Our target is 7,8-dihydroneopterin aldolase from Sporocytophaga, an enzyme of folate biosynthesis. The site is a largely helical surface with an adjoining loop, where nonpolar side chains lie among lysines, glutamates and amides. The binder is a nanobody of 123 residues, numbered sequentially along its chain and not by an antibody scheme.

Here is the target sequence, which may be one domain of the protein: MKEDIEVALEGLEFFAYHGLYEEETKTGNRFIVDVKVNYPKINYLSDDISEVVDYVKLFQIVKLEMEVPSKLLEVVAQKIVDAIFNLYPNITSAEATVSKMNPPLGSLCKKSKVTIRRIND

And here is the starting nanobody: QVQLQESGGGLVQAGSSLRLACAATGSSFRILAMGWYRQAPGKQRGMVAIIFSDGSTYYADSVKGRFTISRDNAKNTVYLQMNSLKPEDTATYYCHALVTLRRGGTYVVDVYWGQGTQVTVSS

Folding the sequences together gives this model.
Amino acid sequence: MKEDIEVALEGLEFFAYHGLYEEETKTGNRFIVDVKVNYPKINYLSDDISEVVDYVKLFQIVKLEMEVPSKLLEVVAQKIVDAIFNLYPNITSAEATVSKMNPPLGSLCKKSKVTIRRIND
Amino acid sequence: QVQLQESGGGLVQAGSSLRLACAATGSSFRILAMGWYRQAPGKQRGMVAIIFSDGSTYYADSVKGRFTISRDNAKNTVYLQMNSLKPEDTATYYCHALVTLRRGGTYVVDVYWGQGTQVTVSS
């Protein structure tokens, strides 16, 4: 019998300065970040944080990467996924979704978003 | 309020070593992580190395095996030992600290940055 553990942070809210346009990098935007990590449950869990992917660490990664502006949300999401795999090289997959709220498209739009999912084959 | 003081930058030849230091000072804060980002001219600031409060570390692929981050908890100081330096390592290195602190009666998580220290590696 195979078991898999999924740990996620949903709805992390940030005010940040990512964007392609100069106005966006000066005035900022509201962003929502979601992160999801899957990894195999190999052994019976012994109530020890060292045996699991720590979602507090996932939050810390996201907080740090959201501090450094990028033009493309794809790049922000990529950096988040890169850092997760750097800390947890043996996970099955990691997914980061970065949503820009009320993007400046010239029409009403609640959000635009980019998701990167990396699978460890 | 938290202040970060960086030191240890300079001009060196390729193949040389440098050691950066960053000390965090202030009142009523707790460090969750410290580390360095770097920015070369015309590039965006990118992560170099991070050490978390539990002692775990992260390194950018470009510096793995050459750079080592360490921490002195008693001094709230983080060190970056940079060995086998390459011209591509030339950048302004910015220390950062991810902290928890009380602001207006609430508990918040925030990031503080140093002013940056220049590292220049000549071929």

All the structures and effects we discuss come from computation, and none has been measured in an experiment.

At the start, the nanobody's CDR2 lies against target residues K57, Q60, L64, A83, N86 and L87, with a salt bridge from binder D54 to K57. CDR3 covers the target's F59, Q60, K63, L64 and E67, while framework residues Y37 and W113 rest on V68 in the target's loop. We make each step on the best design so far, which we call the template.

We begin with L98I in CDR3, which is predicted to leave binding about the same. The leucine touches the target's Q60 and K63, whereas isoleucine touches Q60 and L64. Binder Y37 and M47 also reach L64, and V109 picks up K63. The two side chains are equally large and both nonpolar, so this looks like an even trade. We keep the starting template.

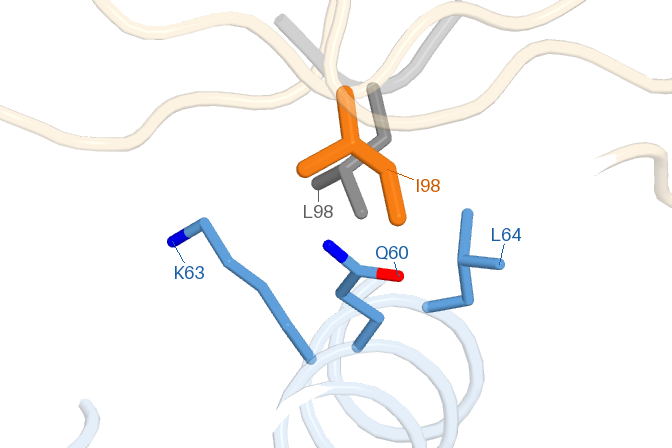
L98I is shown near Q60, K63 and L64, with the old side chain in gray, the new one in orange and the target's residues in blue. In every panel, a dashed line is a polar contact in that particular model; the description keeps to bonds found in a majority of the models.

Next comes A33S in CDR1, and it is expected to help. Alanine has no consistent contact with the target, but the serine hydroxyl makes a hydrogen bond to the target's Q60. Elsewhere, binder Y37 gains a hydrogen bond to target E65, and binder Y58 settles against I61 and L87. A glutamine amide can both donate and accept hydrogen bonds, and serine plausibly offers it a partner with little added bulk. A33S joins the template.

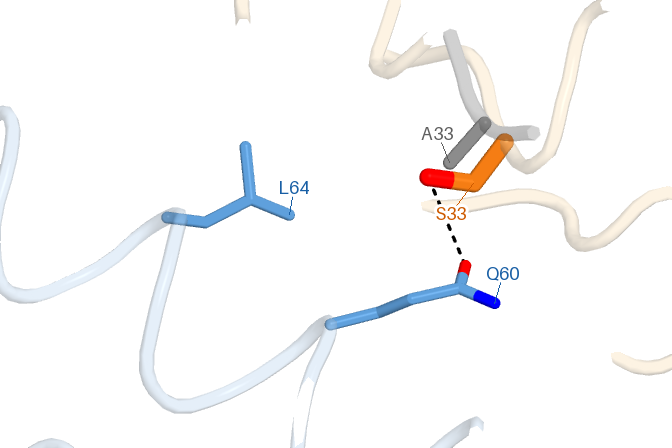
A33S is shown with the target's Q60 and L64.

Now we pair F52M in CDR2 with V109W in CDR3. Together they are predicted to weaken binding greatly, and the nanobody adopts a different pose. Position 52 leaves the target's K57 and L87, keeps Q60 and meets K63 and L64. Position 109 moves from target F59 to I61, L64, E65, A83 and L87, with a backbone hydrogen bond to N86. That broad footprint belongs to a poorer overall arrangement. We cannot say which mutation is responsible, and we keep neither.

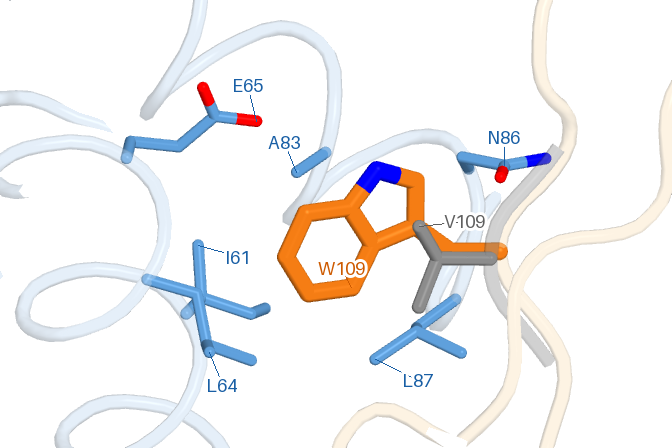
V109W is shown with target residues I61, L64, E65, A83, N86 and L87, with the old binder overlaid on the new pose.

What about F52W alone? It is expected to hurt badly. Phenylalanine spans the target's K57, Q60 and L87, while tryptophan keeps K57 and exchanges the others for I61. The Y37 hydrogen bond and the Y58 contacts that arrived with A33S also disappear. The larger ring probably cannot sit where phenylalanine does, so the template retains F52.

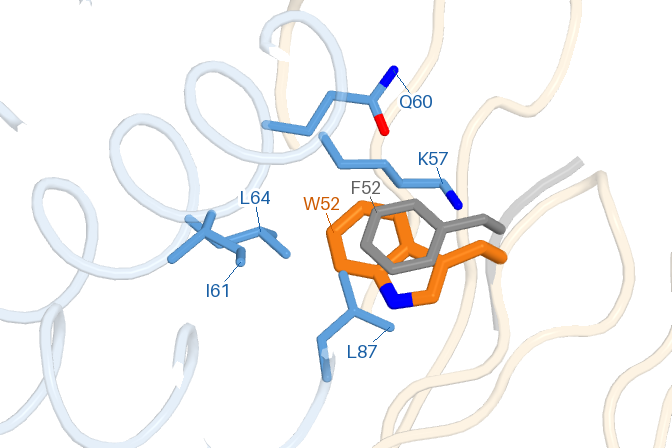
F52W is shown among the target's K57, Q60, I61, L64 and L87.

With L98W in CDR3, binding is predicted to weaken sharply. Leucine lies against the target's Q60 and K63, but the tryptophan variant cannot be placed on the target with confidence, so we have no new contacts to read. A space that accepts leucine or isoleucine may simply be too tight for an indole ring. We keep L98.

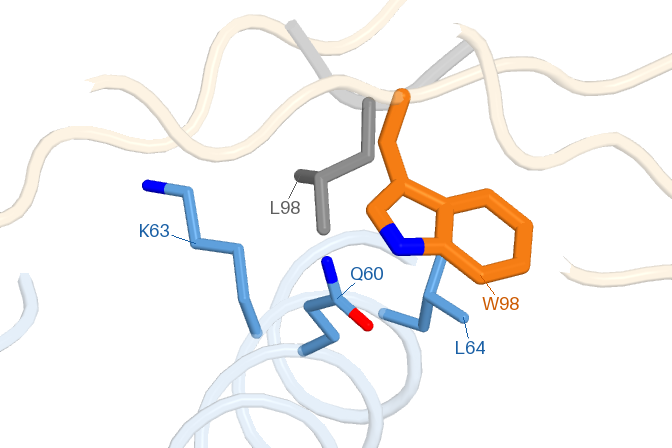
L98W is shown beside target residues Q60, K63 and L64.

The next step, T100Q in CDR3, is expected to hurt. Neither side chain makes steady contact with the target. Binder I50 and F52 gain contact with target L64, while Y37 loses its hydrogen bond to E65 and Y58 leaves I61 and L87. The effect seems indirect, perhaps through the shape of CDR3, though the contacts do not establish a cause. T100 stays.

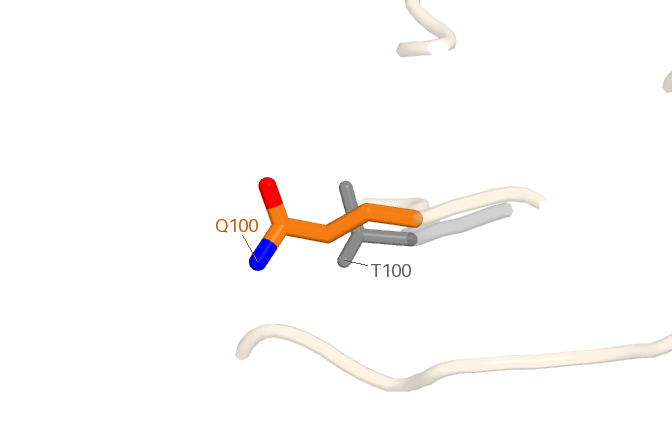
T100Q is shown in close-up, with no target residue near enough to be drawn.

We then combine F52M and Y58R, both in CDR2, and the prediction is much weaker binding. In the template, these aromatic residues together cover the target's K57, Q60, I61, A83, N86 and L87. The variant has no reliable pose. Replacing both rings with flexible chains, one of them charged, may remove too much well-fitted nonpolar surface. Their separate effects are unknown, and the pair is dropped.

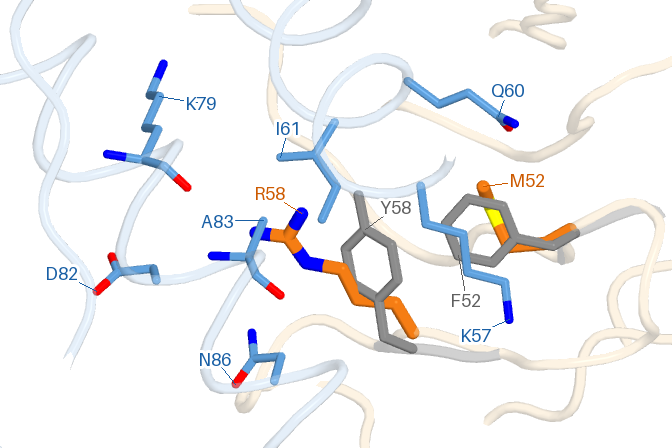
Y58R and F52M are overlaid on the earlier design's pose, near target residues K57, Q60, I61, K79, D82, A83 and N86.

V109I adds a single carbon in CDR3, and it is expected to hurt a great deal. Valine and isoleucine both touch the target's F59, so the contacts do not explain the loss. There may be little room for extra bulk here, but that is an inference. The template is unchanged.

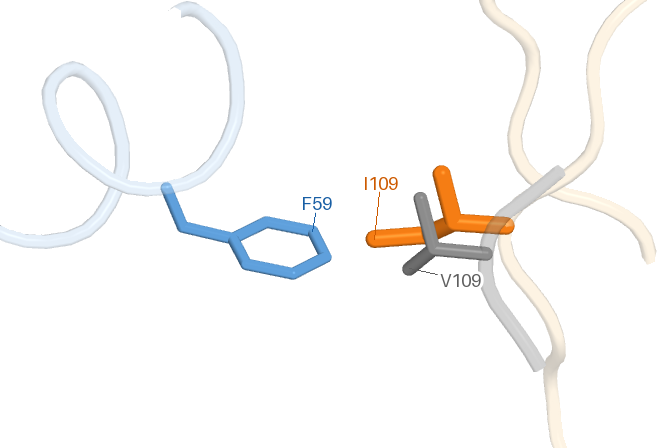
V109I is shown next to the target's F59.

Now take H96F with V109S, both in CDR3. This pair is predicted to strengthen binding. Position 96 still touches the target's L64, and position 109 still touches F59. Binder Y37 gains L64, and framework Q44 makes hydrogen bonds to target S70 and the backbone of P69. In exchange, Y37 loses its bond to E65, Y58 leaves I61 and W113 leaves V68.

Phenylalanine is a more hydrophobic neighbour for a leucine than histidine is, and serine may ease crowding beside F59. Either could account for the gain, since neither is tested alone. Both enter the template.

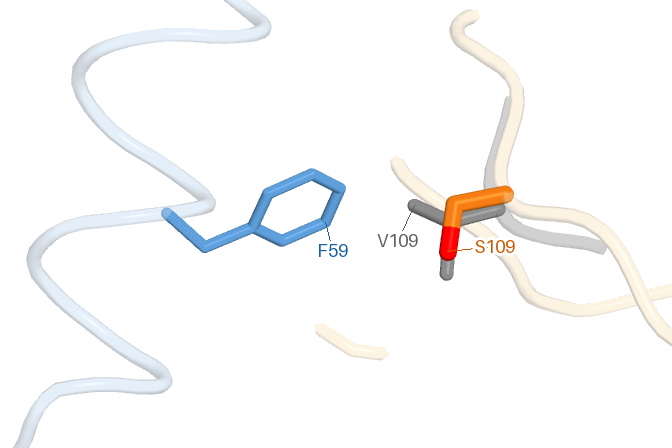
V109S is shown with the target's F59.

Back in CDR2, Y58V is expected to help. Valine touches the target's A83, N86 and L87, just as tyrosine does in the current template. Binder Y37 leans on target E65 and recovers its hydrogen bond there, and I50 gains contact with L64. Meanwhile, binder Q44 loses its bond to the P69 backbone, M47 leaves E65 and W113 leaves E67. A compact nonpolar group apparently covers this patch well enough, and may let its neighbours settle better. We carry Y58V forward.

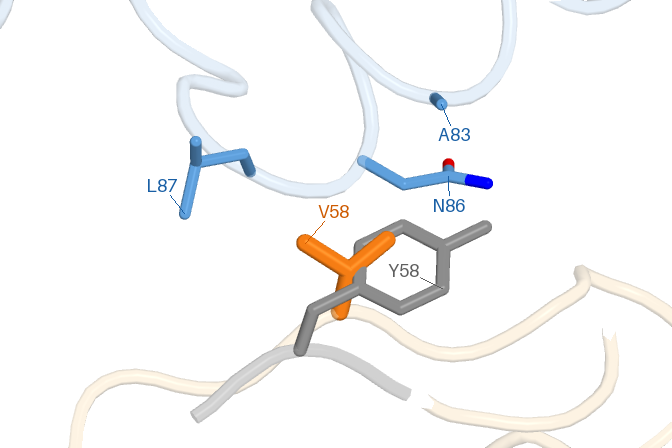
Y58V is shown against target residues A83, N86 and L87.

Next we make F52L in CDR2 together with V111L in CDR3, and binding is predicted to be far weaker. Leucine at 52 retains the target's K57, Q60 and L87, while leucine at 111 keeps L64 and E67 but loses K63. Binder Y37 also loses its packing against E65, and L98 leaves L64. Losing the flat ring or lengthening residue 111 could each spoil the fit. We cannot separate them, and both are discarded.

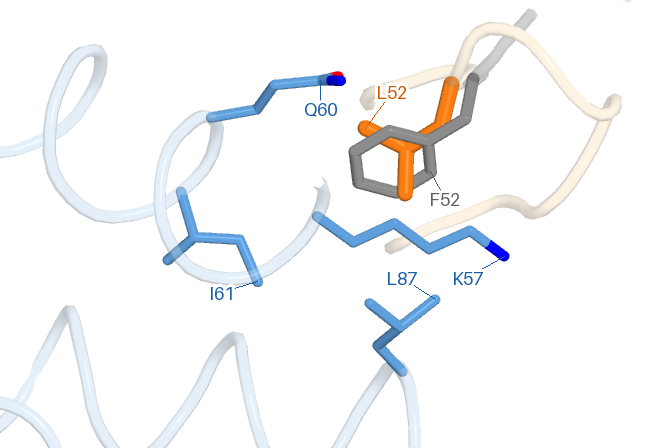
F52L is shown with the target's K57, Q60, I61 and L87.

For I50E in CDR2, the expectation is that it hurts severely. Isoleucine rests on the target's L64, and with glutamate no trustworthy pose emerges. A carboxylate pressed against a leucine would give up water without gaining a polar partner, which is a likely reason. I50 remains.

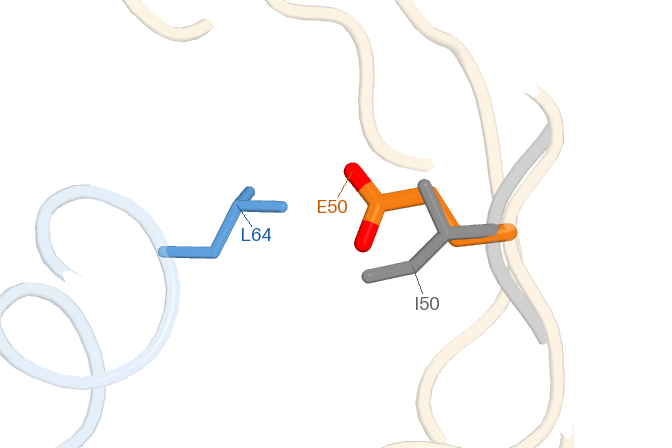
I50E is overlaid on the earlier design's pose, beside the target's L64.

L32D in CDR1 is predicted to make no real difference to binding. Leucine lies against the target's Q60, while aspartate only grazes it. This contact seems to contribute little, and the charge can perhaps stay exposed to water. With no gain, we keep L32.

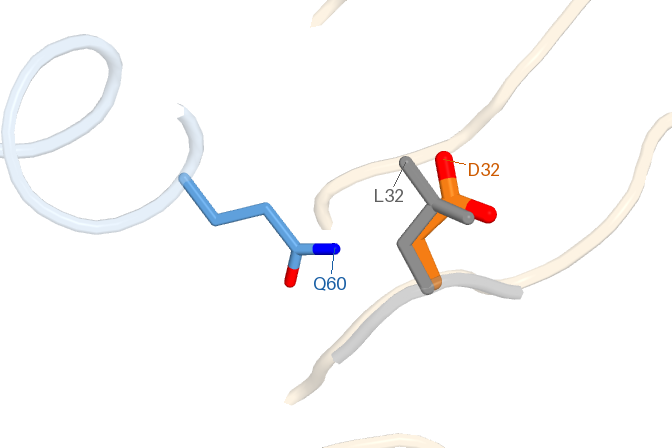
L32D is shown near the target's Q60.

We return to CDR3 for L98P, which is expected to hurt greatly. The template's leucine now touches target Q60, K63 and L64, but proline merely brushes L64. Binder S109 also loses F59, and Y37 loses its packing against E65. Proline has a short reach and constrains the backbone, so it may both leave a gap and distort the loop. We set it aside.

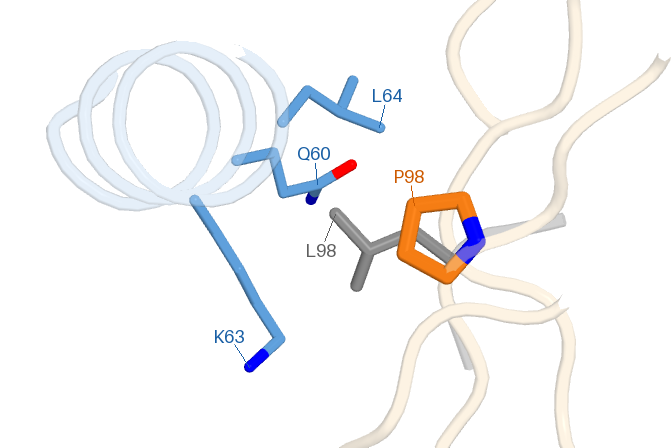
L98P is shown with target residues Q60, K63 and L64.

Combining L32Q in CDR1 with L98T in CDR3 is predicted to weaken binding. Glutamine at 32 hardly reaches the target's Q60, and threonine at 98 loses K63 and only skims Q60 and L64. Binder S109 gains a backbone hydrogen bond to K63, while V58 leaves N86. Since position 32 tolerates aspartate, the shorter, more polar residue at 98 is the likelier cause, though this step does not isolate it. Neither mutation is kept.

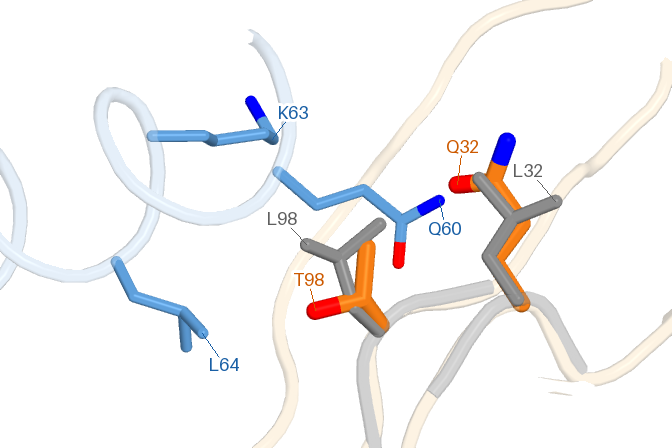
L98T and L32Q are shown near the target's Q60, K63 and L64.

With V111T in CDR3, we expect binding to stay about level. Valine touches the target's K63, L64 and E67. Threonine keeps only E67 but makes a hydrogen bond to it, and binder W113 picks up L64. The polar gain seems to balance the lost packing, and the template keeps V111.

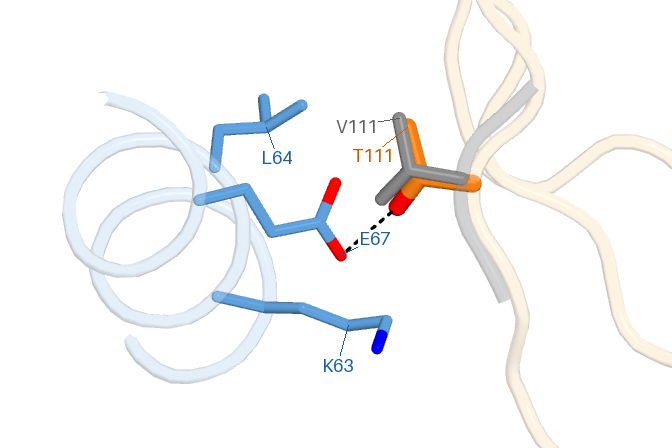
V111T is shown beside target residues K63, L64 and E67.

The best design overall therefore carries A33S, Y58V, H96F and V109S. It is predicted to bind much more strongly than the starting nanobody, and its interface is modelled with confidence.

Here is its sequence: QVQLQESGGGLVQAGSSLRLACAATGSSFRILSMGWYRQAPGKQRGMVAIIFSDGSTVYADSVKGRFTISRDNAKNTVYLQMNSLKPEDTATYYCFALVTLRRGGTYVSDVYWGQGTQVTVSS

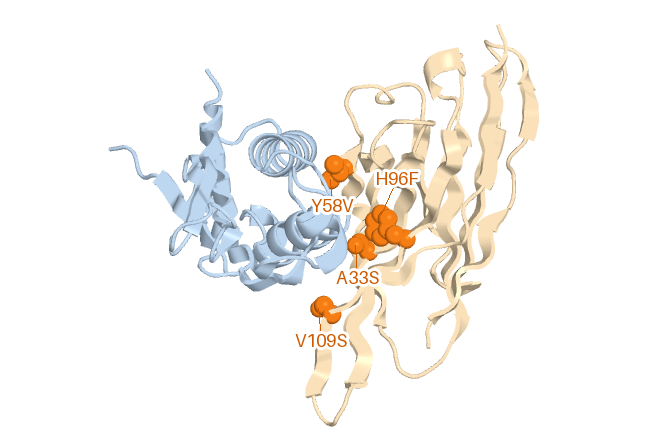
The whole final complex is shown with the target in pale blue, the binder in pale orange and the side chains that differ from the start as orange spheres.

So what does this target want from a binder? The predictions favor nonpolar cover around the target's L64, supplied by binder I50, F96, L98 and Y37. Position 98 does best with leucine or isoleucine. They also favor phenylalanine at 52, across target K57, Q60 and L87. Every variant replacing it fares much worse, although only tryptophan is tested alone.

Around that core, the predictions favor serine at 33 to bond with target Q60, and a compact valine at 58 over A83, N86 and L87. Position 109, beside target F59, seems best kept small, though serine's benefit is seen only together with F96. The modelled interface also retains polar links from binder D54 and S56 to K57, from Y37 to E65 and from the Y59 backbone to N86, none of which is mutated directly. There is some freedom at 32, and 111 accepts valine or threonine.

The predictions argue against tryptophan at 52 or 98, proline at 98, extra bulk at 109, glutamine at 100 and a negative charge at 50. On this surface, they favor side chains closely sized to their space, with polar groups placed where the target offers a partner.